# Editing a nanobody against antibiotic biosynthesis monooxygenase

The target is antibiotic biosynthesis monooxygenase from Bacteroidota.

Target sequence: MKKLTIVAKLKAQKGKESETRKALEALIPITLKEEGCLEYRLHVNTDNEGEFMFYENWTSHDLWQKHMNNTHLQDFVAKMDQFVDGDIDLSTWFEG

Starting nanobody, numbered sequentially: EVQLVESGGGLVQAGGSLRLSCVASGITISNLVMAWYRQPPGNERDWVATIGPRWKLYADSVKGRFTVSRDNAKNTLYLQMNSLEPEDTATYYCWDPAHDIWGQGTLVTVSS

Co-folded model of the target and the binder:
Amino acid sequence: MKKLTIVAKLKAQKGKESETRKALEALIPITLKEEGCLEYRLHVNTDNEGEFMFYENWTSHDLWQKHMNNTHLQDFVAKMDQFVDGDIDLSTWFEG
Amino acid sequence: EVQLVESGGGLVQAGGSLRLSCVASGITISNLVMAWYRQPPGNERDWVATIGPRWKLYADSVKGRFTVSRDNAKNTLYLQMNSLEPEDTATYYCWDPAHDIWGQGTLVTVSS
Repeated sequence: MKKLTIVAKLKAQKGKESETRKALEALIPITLKEEGCLEYRLHVNTDNEGEFMFYENWTSHDLWQKHMNNTHLQDFVAKMDQFVDGDIDLSTWFEG
Repeated sequence: EVQLVESGGGLVQAGGSLRLSCVASGITISNLVMAWYRQPPGNERDWVATIGPRWKLYADSVKGRFTVSRDNAKNTLYLQMNSLEPEDTATYYCWDPAHDIWGQGTLVTVSS
């Protein structure tokens, strides 16, 4: 199985940028301990402090899908409507 | 306790459409990440599509032709397959990554 790269981009609602960043940052230490997680890093857009991007590397697609259903992700999902704007822009990549 | 049951497969001519269903019991799927896979005859199981709370992903081979969706009231995952090609012939499975549960599959055969 090839290493899987995930790029996930999302936007905070106006006025919710700090709250969104804090919620996203809280995911990091837990996710780094999960089976299959090789890298999990949060980025902020240079032109828009309310636009965020996760750069992730996983040992497999299946383990990434399991991660997305773990308790800490479910807790984040339950709160997303309060501070995240629109849909998540999610793409998968292999290293070239 | 957790069960996934696929249905809606069958024989269809190239260019046709089918809608597959995956009925879940023992869990509520409305906020879960759920996936469709397929296994062509004599080949390995390949990923087709994944649905999350506010996102969907598709394999390149099915983008623009297949749509994954769910009906929360029926606790059912769907795969709408349009513009079917013979290469889409496979047994289609739904997968619950949270519980690592697969359905038994539903066969789709696309004839020329």

Every structure and every verdict on binding here comes from computational prediction, not measurement.

## Phenylalanine in place of Arg54, isoleucine in place of Leu57

Q: Binder Arg54 forms a salt bridge with target Asp81 and hydrogen-bonds to the backbone of Val84, Gly86 and Ile88. Leu57 rests on target Trp64, Leu90 and Thr92. How does this mutant fare?

A: It is predicted to destabilize the complex severely, and no reliable pose emerges. Phenylalanine cannot supply arginine's polar contacts, a likely cause. The starting design remains the current lead.

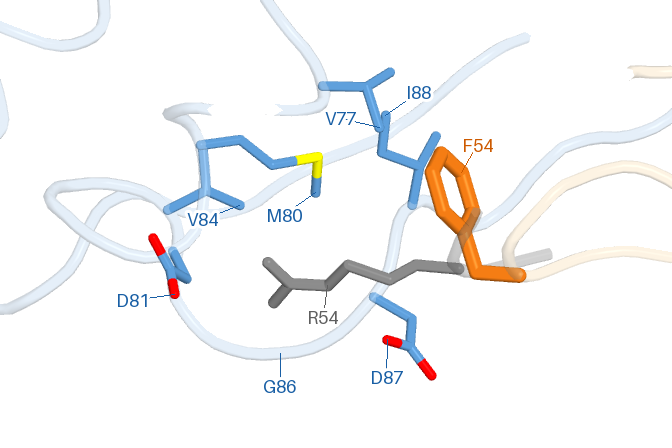
Phenylalanine (orange) in place of Arg54 (gray), with target residues including Asp81 and Gly86 (blue). Dashes in these pictures mark polar contacts in a single prediction; only those that persist from model to model count as bonds in the text.

## Isoleucine in place of Leu32, glycine in place of Pro53

Q: Binder Leu32 grazes target Asn69 and Gln74, while Pro53 leans on target Val77. What do these edits do?

A: Predicted binding diminishes sharply, leaving no dependable structure. Glycine may make the CDR2 loop too flexible.

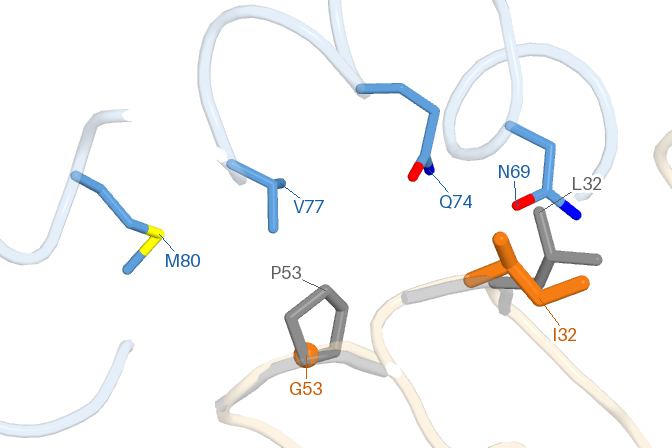
Glycine in place of Pro53 and isoleucine in place of Leu32, near target Gln74 and Val77.

## Alanine in place of Pro97, asparagine in place of Ala98

Q: In the binder's CDR3, Pro97 contacts target Gln65 and Lys66, and Ala98 meets target Asn69. What happens when both change?

A: The pair is predicted to destabilize the complex greatly. The binder's placement becomes uncertain, perhaps because proline holds this loop in shape.

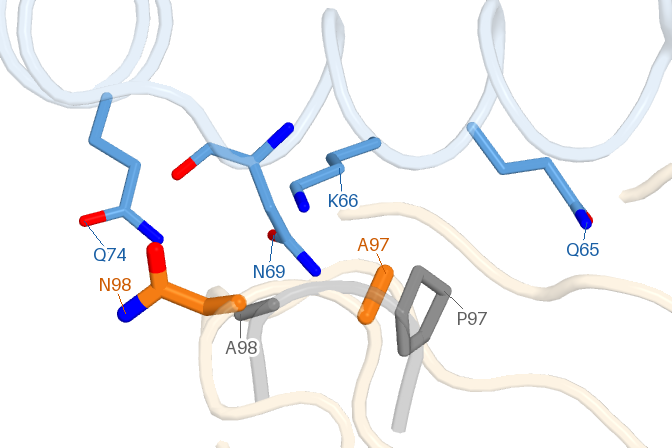
Alanine in place of Pro97 and asparagine in place of Ala98, beside target Gln65, Lys66 and Asn69.

## Serine in place of Ala35, valine in place of Pro53

Q: Binder Ala35 hardly reaches target Gln65, and Pro53 sits against target Val77. What is the effect?

A: These edits are predicted to boost binding, and both enter the current lead. Ser35 hydrogen-bonds to target Gln65 as binder Thr50 lets go of it, and Val53 covers target Val77 and Met80. Either the new bond or the wider nonpolar contact could explain the gain.

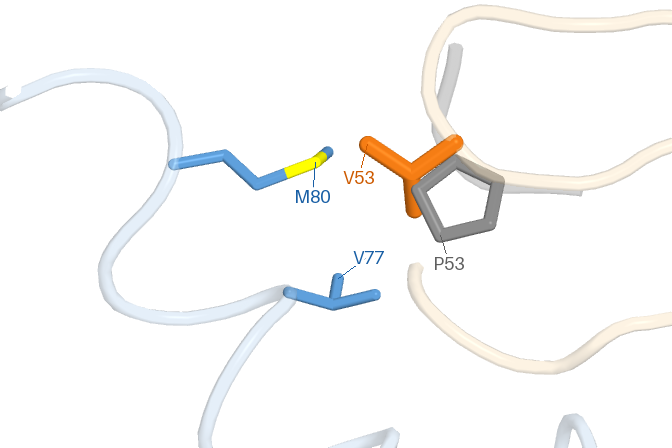
Valine in place of Pro53, with target Val77 and Met80.

## Valine in place of Leu32, serine in place of Val33, glutamate in place of Ala98

Q: All three binder residues border target Asn69, with Val33 bonding to it through the backbone and also touching target Met68. How does a more polar surface do?

A: It is predicted to diminish binding greatly, with no trustworthy pose. Lost nonpolar cover for Met68 or the added charge may be responsible.

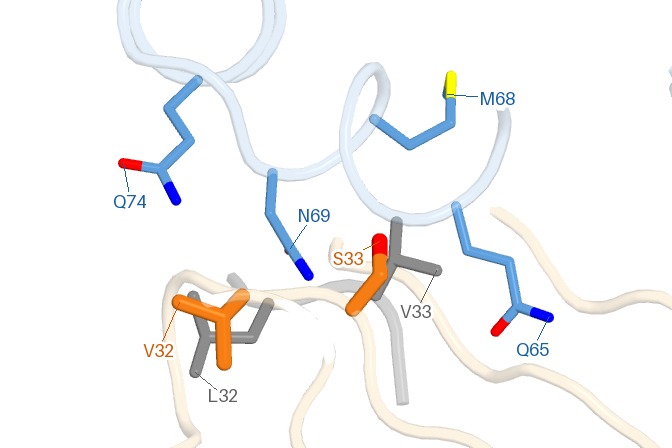
Serine in place of Val33 and valine in place of Leu32, near target Met68 and Asn69.

## Aspartate in place of Asn31, alanine in place of Val33

Q: Binder Asn31 makes a backbone hydrogen bond to target Gln74, and Val33 lies against target Met68 and Asn69. What follows?

A: The mutant is predicted to destabilize the complex. Both positions keep their backbone bonds and binder Leu32 settles against Asn69, but alanine loses valine's packing, which probably contributes.

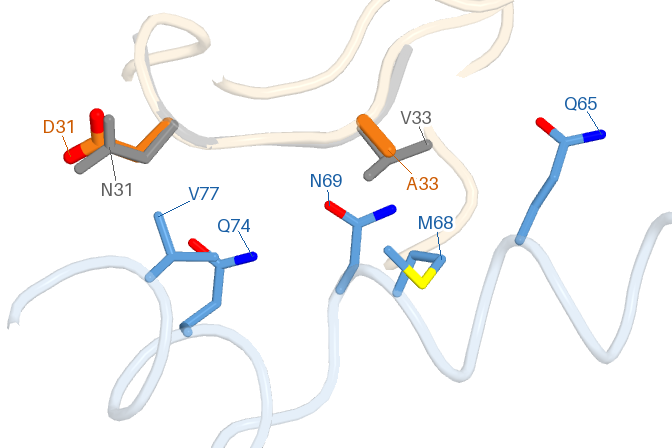
Alanine in place of Val33 and aspartate in place of Asn31, with target Met68, Asn69 and Gln74.

## Leucine in place of Asn31, histidine in place of Arg54

Q: Binder Asn31 bonds to target Gln74, while Arg54 links target Asp81 with the following loop. Which way does predicted binding move?

A: It is predicted to diminish. Leu31 adds contact with target Val77 and Ala78, and His54 hydrogen-bonds to target Asp81 and Asp87. Losing the salt bridge and the bonds to target Val84 and Gly86 seems to outweigh these gains.

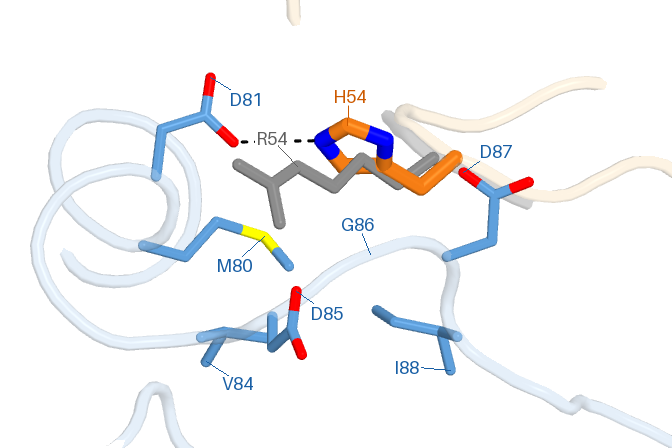
Histidine in place of Arg54, among target Met80, Asp81 and Asp87.

## Lysine in place of Trp55, tyrosine in place of Leu57

Q: Binder Trp55 nestles among target Trp64, Met68, Ile88 and Leu90, with Leu57 alongside on the target's strand. What do these replacements bring?

A: They are predicted to destabilize the complex badly, and no pose is credible. Burying lysine's charge in this nonpolar patch is probably costly.

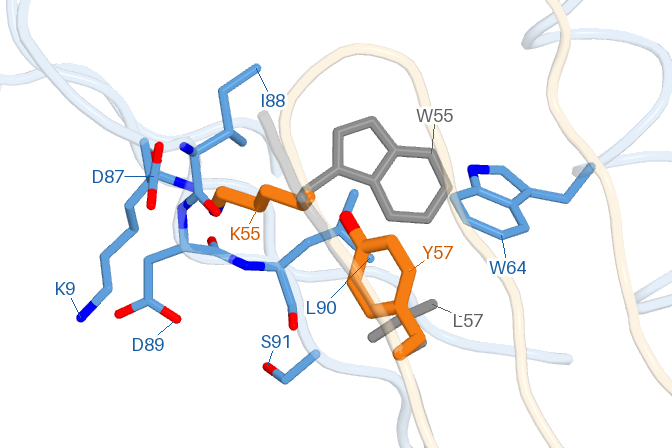
Lysine in place of Trp55 and tyrosine in place of Leu57, overlaid on the earlier pose near target Trp64 and Leu90.

## Tyrosine in place of Leu32, alanine in place of Ser35, tyrosine in place of Trp55

Q: Binder Leu32 skims target Asn69 and Gln74, Ser35 bonds to target Gln65, and Trp55 fills the nonpolar patch. How does this combination compare?

A: Predicted binding falls steeply, without a reliable structure. Alanine lacks serine's hydroxyl and tyrosine offers less surface than tryptophan, so several losses may add up.

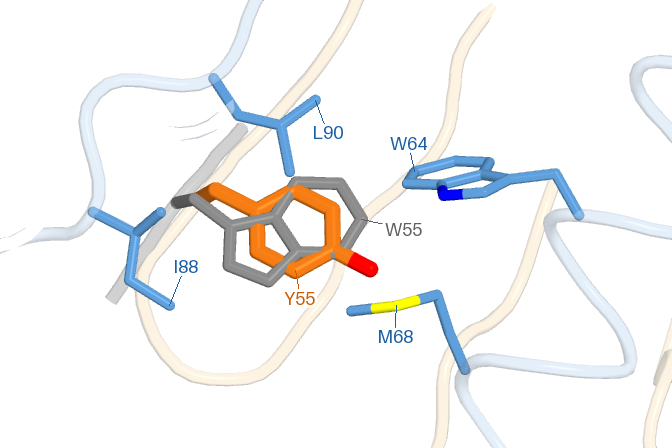
Tyrosine in place of Trp55, with target Trp64, Met68, Ile88 and Leu90.

## Valine in place of Ser35, isoleucine in place of Trp55

Q: What happens when branched aliphatic side chains replace the binder's hydroxyl at target Gln65 and its rings at target Met68 and Ile88?

A: A large destabilization is predicted, and the pose is unresolved. Valine's side chain cannot hydrogen-bond, and isoleucine probably underfills the patch.

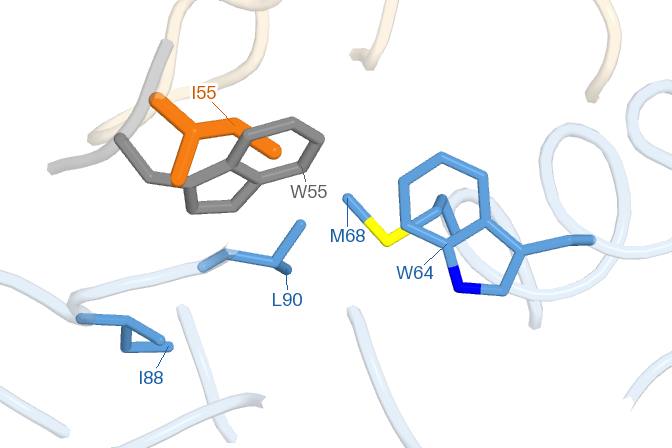
Isoleucine in place of Trp55, facing target Trp64, Met68, Ile88 and Leu90.

## Phenylalanine in place of Ser35, alanine in place of Trp55, tyrosine in place of Pro97

Q: Binder Ser35 and Pro97 both meet target Gln65, while Trp55 occupies the nonpolar patch. What comes of redistributing the aromatic rings?

A: This is predicted to diminish binding, and the nanobody docks differently. Phe35 meets target Val77, Ala55 target Met80 and Asp81, and Tyr97 target Asp75 and Ala78. These contacts apparently fail to make up for the original ones.

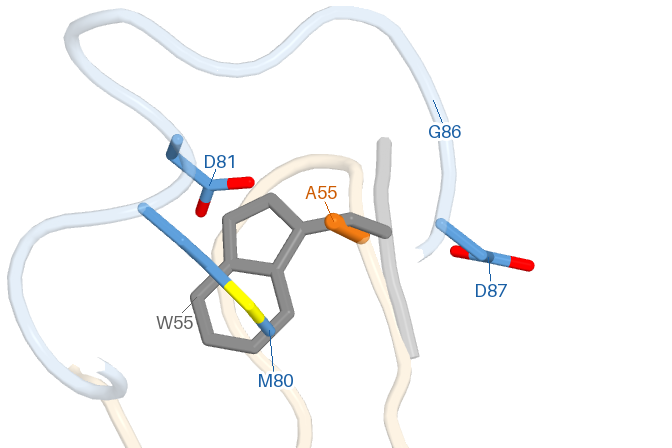
Alanine in place of Trp55, with the old binder overlaid on the new pose near target Met80 and Asp81.

## Histidine in place of Leu32, glutamine in place of Ser35

Q: Binder Leu32 brushes target Asn69 and Gln74, and Ser35 bonds to target Gln65. How do these polar replacements perform?

A: The complex is predicted to be strongly destabilized, with no convincing pose. Glutamine can hydrogen-bond but may be too long for serine's space.

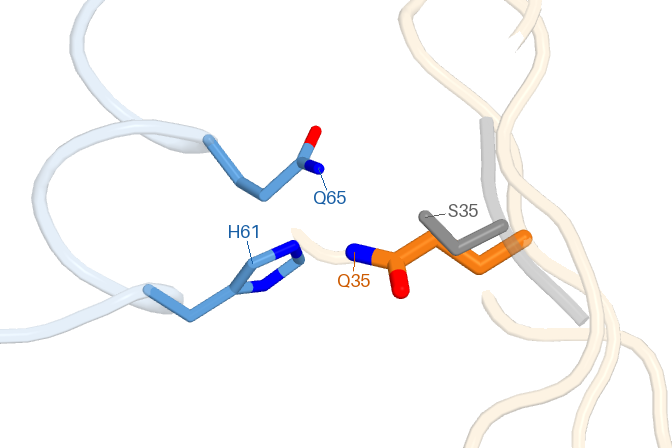
Glutamine in place of Ser35, near target His61 and Gln65.

## Proline in place of Leu32, isoleucine in place of Leu57

Q: Binder Leu32 lightly touches target Asn69 and Gln74, while Leu57 spans target Trp64, Leu90, Ser91 and Thr92. What results?

A: The mutant is predicted to stabilize the complex and becomes the current lead. Pro32 stays peripheral, and Ile57 keeps only Trp64 and Leu90. Binder Val33 gains contact with target Gln65, while Asn31 loses its bond to target Gln74. The contacts offer no clear explanation, though proline may stiffen CDR1.

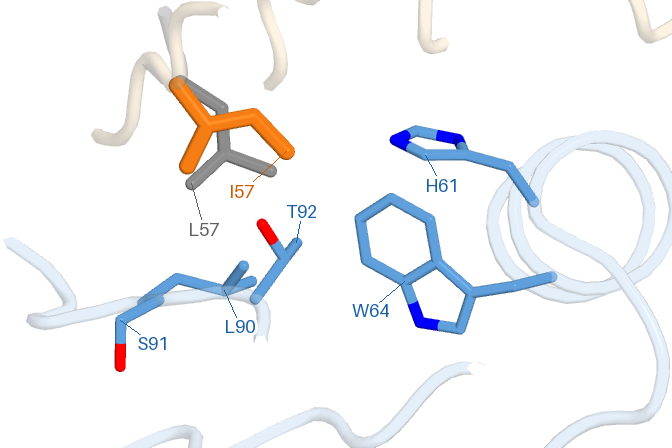
Isoleucine in place of Leu57, with target Trp64, Leu90, Ser91 and Thr92.

## Histidine in place of Val33, leucine in place of Ile57

Q: Binder Val33 now contacts target Gln65 and Met68, and Ile57 target Trp64 and Leu90. What does this pair do?

A: It is predicted to diminish binding drastically, leaving the pose uncertain. Histidine may be crowded by its present neighbours, or leucine may suit this lead poorly.

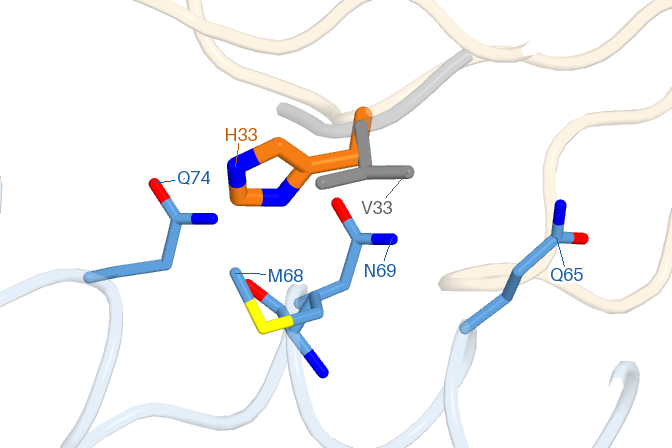
Histidine in place of Val33, beside target Gln65, Met68 and Asn69.

## Phenylalanine in place of Trp55, leucine in place of Ile57

Q: Binder Trp55 and Ile57 share target Trp64 and Leu90. How do two conservative edits fare?

A: They are predicted to destabilize the complex greatly. Phe55 keeps tryptophan's partners, Leu57 adds target Thr92, and binder Val53 loses target Met80. Such modest shifts hardly explain the drop, though the smaller ring may fit less snugly.

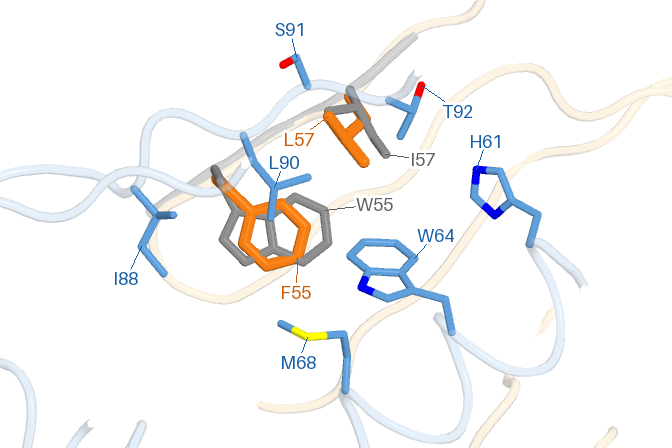
Phenylalanine in place of Trp55 and leucine in place of Ile57, near target Trp64, Ile88 and Leu90.

## Valine in place of Ser35, leucine in place of Thr50, lysine in place of Arg54

Q: Binder Ser35 bonds to target Gln65, Thr50 just reaches it, and Arg54 pairs with target Asp81. What is the outcome?

A: Predicted binding diminishes greatly, and no firm pose is found. Lysine keeps the charge but lacks arginine's spread of hydrogen-bond donors, and nonpolar neighbours probably suit Gln65 poorly.

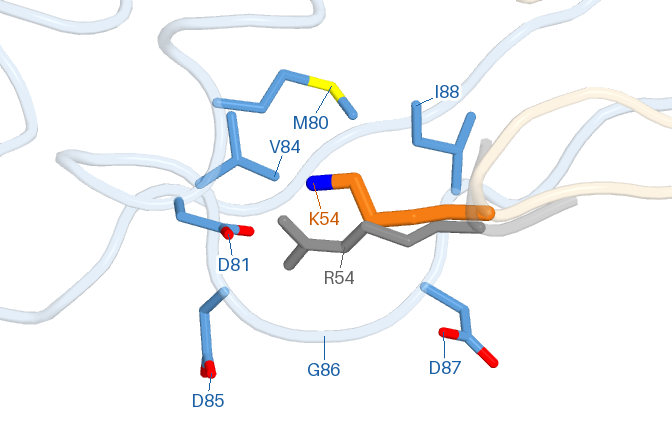
Lysine in place of Arg54, overlaid on the earlier pose near target Asp81 and Asp87.

## Histidine in place of Val33, serine in place of Thr50, alanine in place of Val53

Q: Binder Val33 touches target Gln65 and Met68, Thr50 grazes target His61 and Gln65, and Val53 covers target Val77 and Met80. What if one grows while two shrink?

A: The combination is predicted to boost binding and becomes the current lead. His33 and Ser50 both hydrogen-bond to Gln65, and Arg54 adds a salt bridge to target Asp87 while releasing Val84. His33 takes over target Trp64 from binder Trp55 and Ile57, and Trp55 reaches Val77 as Ala53 withdraws. Given histidine's earlier result, it may need these smaller neighbours, the retained Ile57, or both.

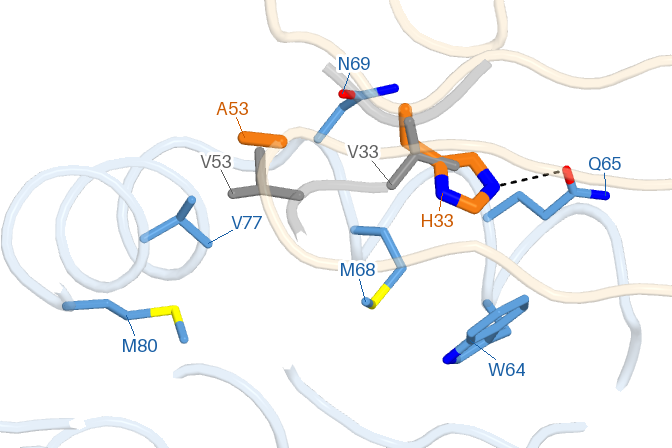
Histidine in place of Val33 and alanine in place of Val53, with target Trp64, Gln65 and Val77.

## Glycine in place of Asn31, tryptophan in place of Ile57

Q: Binder Asn31 scarcely meets target Gln74, and Ile57 lies on target Leu90 and Ser91. How does this mutant compare?

A: Severe destabilization is predicted, with no dependable placement. Tryptophan may be too bulky against the strand, and glycine may loosen CDR1.

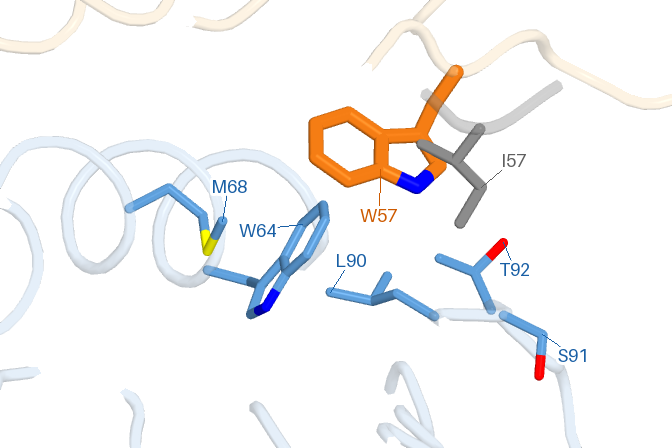
Tryptophan in place of Ile57, near target Trp64, Leu90 and Ser91.

## Threonine in place of Asn31, threonine in place of Ser50, phenylalanine in place of Arg54

Q: Binder Asn31 lies near target Gln74, Ser50 bonds to target Gln65, and Arg54 bridges target Asp81 and Asp87. What do these edits yield?

A: They are predicted to diminish binding sharply, without a credible pose. Leaving both aspartates without their positive partner is a plausible cause.

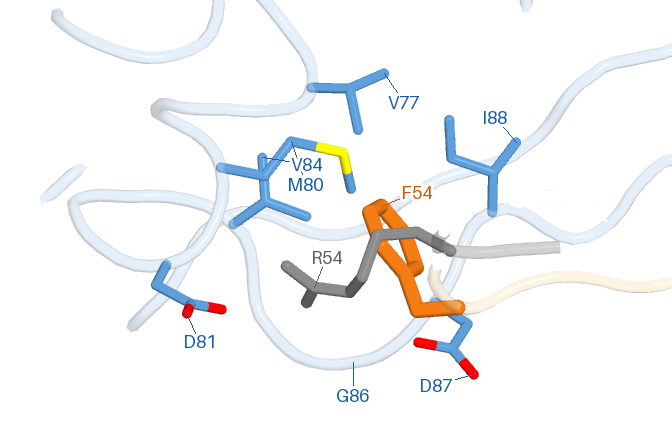
Phenylalanine in place of Arg54, overlaid on the earlier pose near target Asp81 and Asp87.

## The edits carried forward

The best design overall carries Pro32, His33, Ser35, Ser50, Ala53 and Ile57. It has a confidently modelled interface and is predicted to bind far better than the start.

Final sequence: EVQLVESGGGLVQAGGSLRLSCVASGITISNPHMSWYRQPPGNERDWVASIGARWKIYADSVKGRFTVSRDNAKNTLYLQMNSLEPEDTATYYCWDPAHDIWGQGTLVTVSS

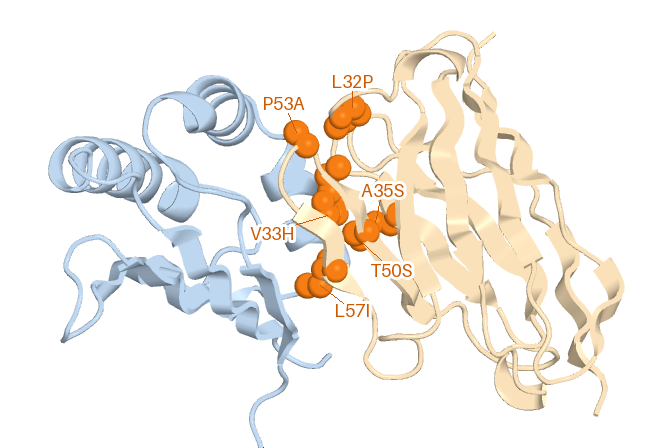
The final complex, with the target pale blue, the binder pale orange and the changed side chains as orange spheres.

## What this target wants from a binder

The predictions favor hydrogen-bond partners around target Gln65: small hydroxyl side chains at binder positions 35 and 50, Tyr37 and, in that setting, His33. They also favor Arg54 against target Asp81, Asp87 and the loop backbone, Trp55 on the nonpolar patch of target Met68, Ile88 and Leu90, and a medium aliphatic side chain at 57. Binder Trp47, Trp95, Pro97 and Ala98 complete the contact along the target helix from His61 to Asn69.

The predictions disfavor mutants that replace Arg54, Trp55 or Pro97, put bulky or nonpolar residues at 35, or put aromatic rings at 57. Because the edits always come in groups, each single-position preference remains an inference.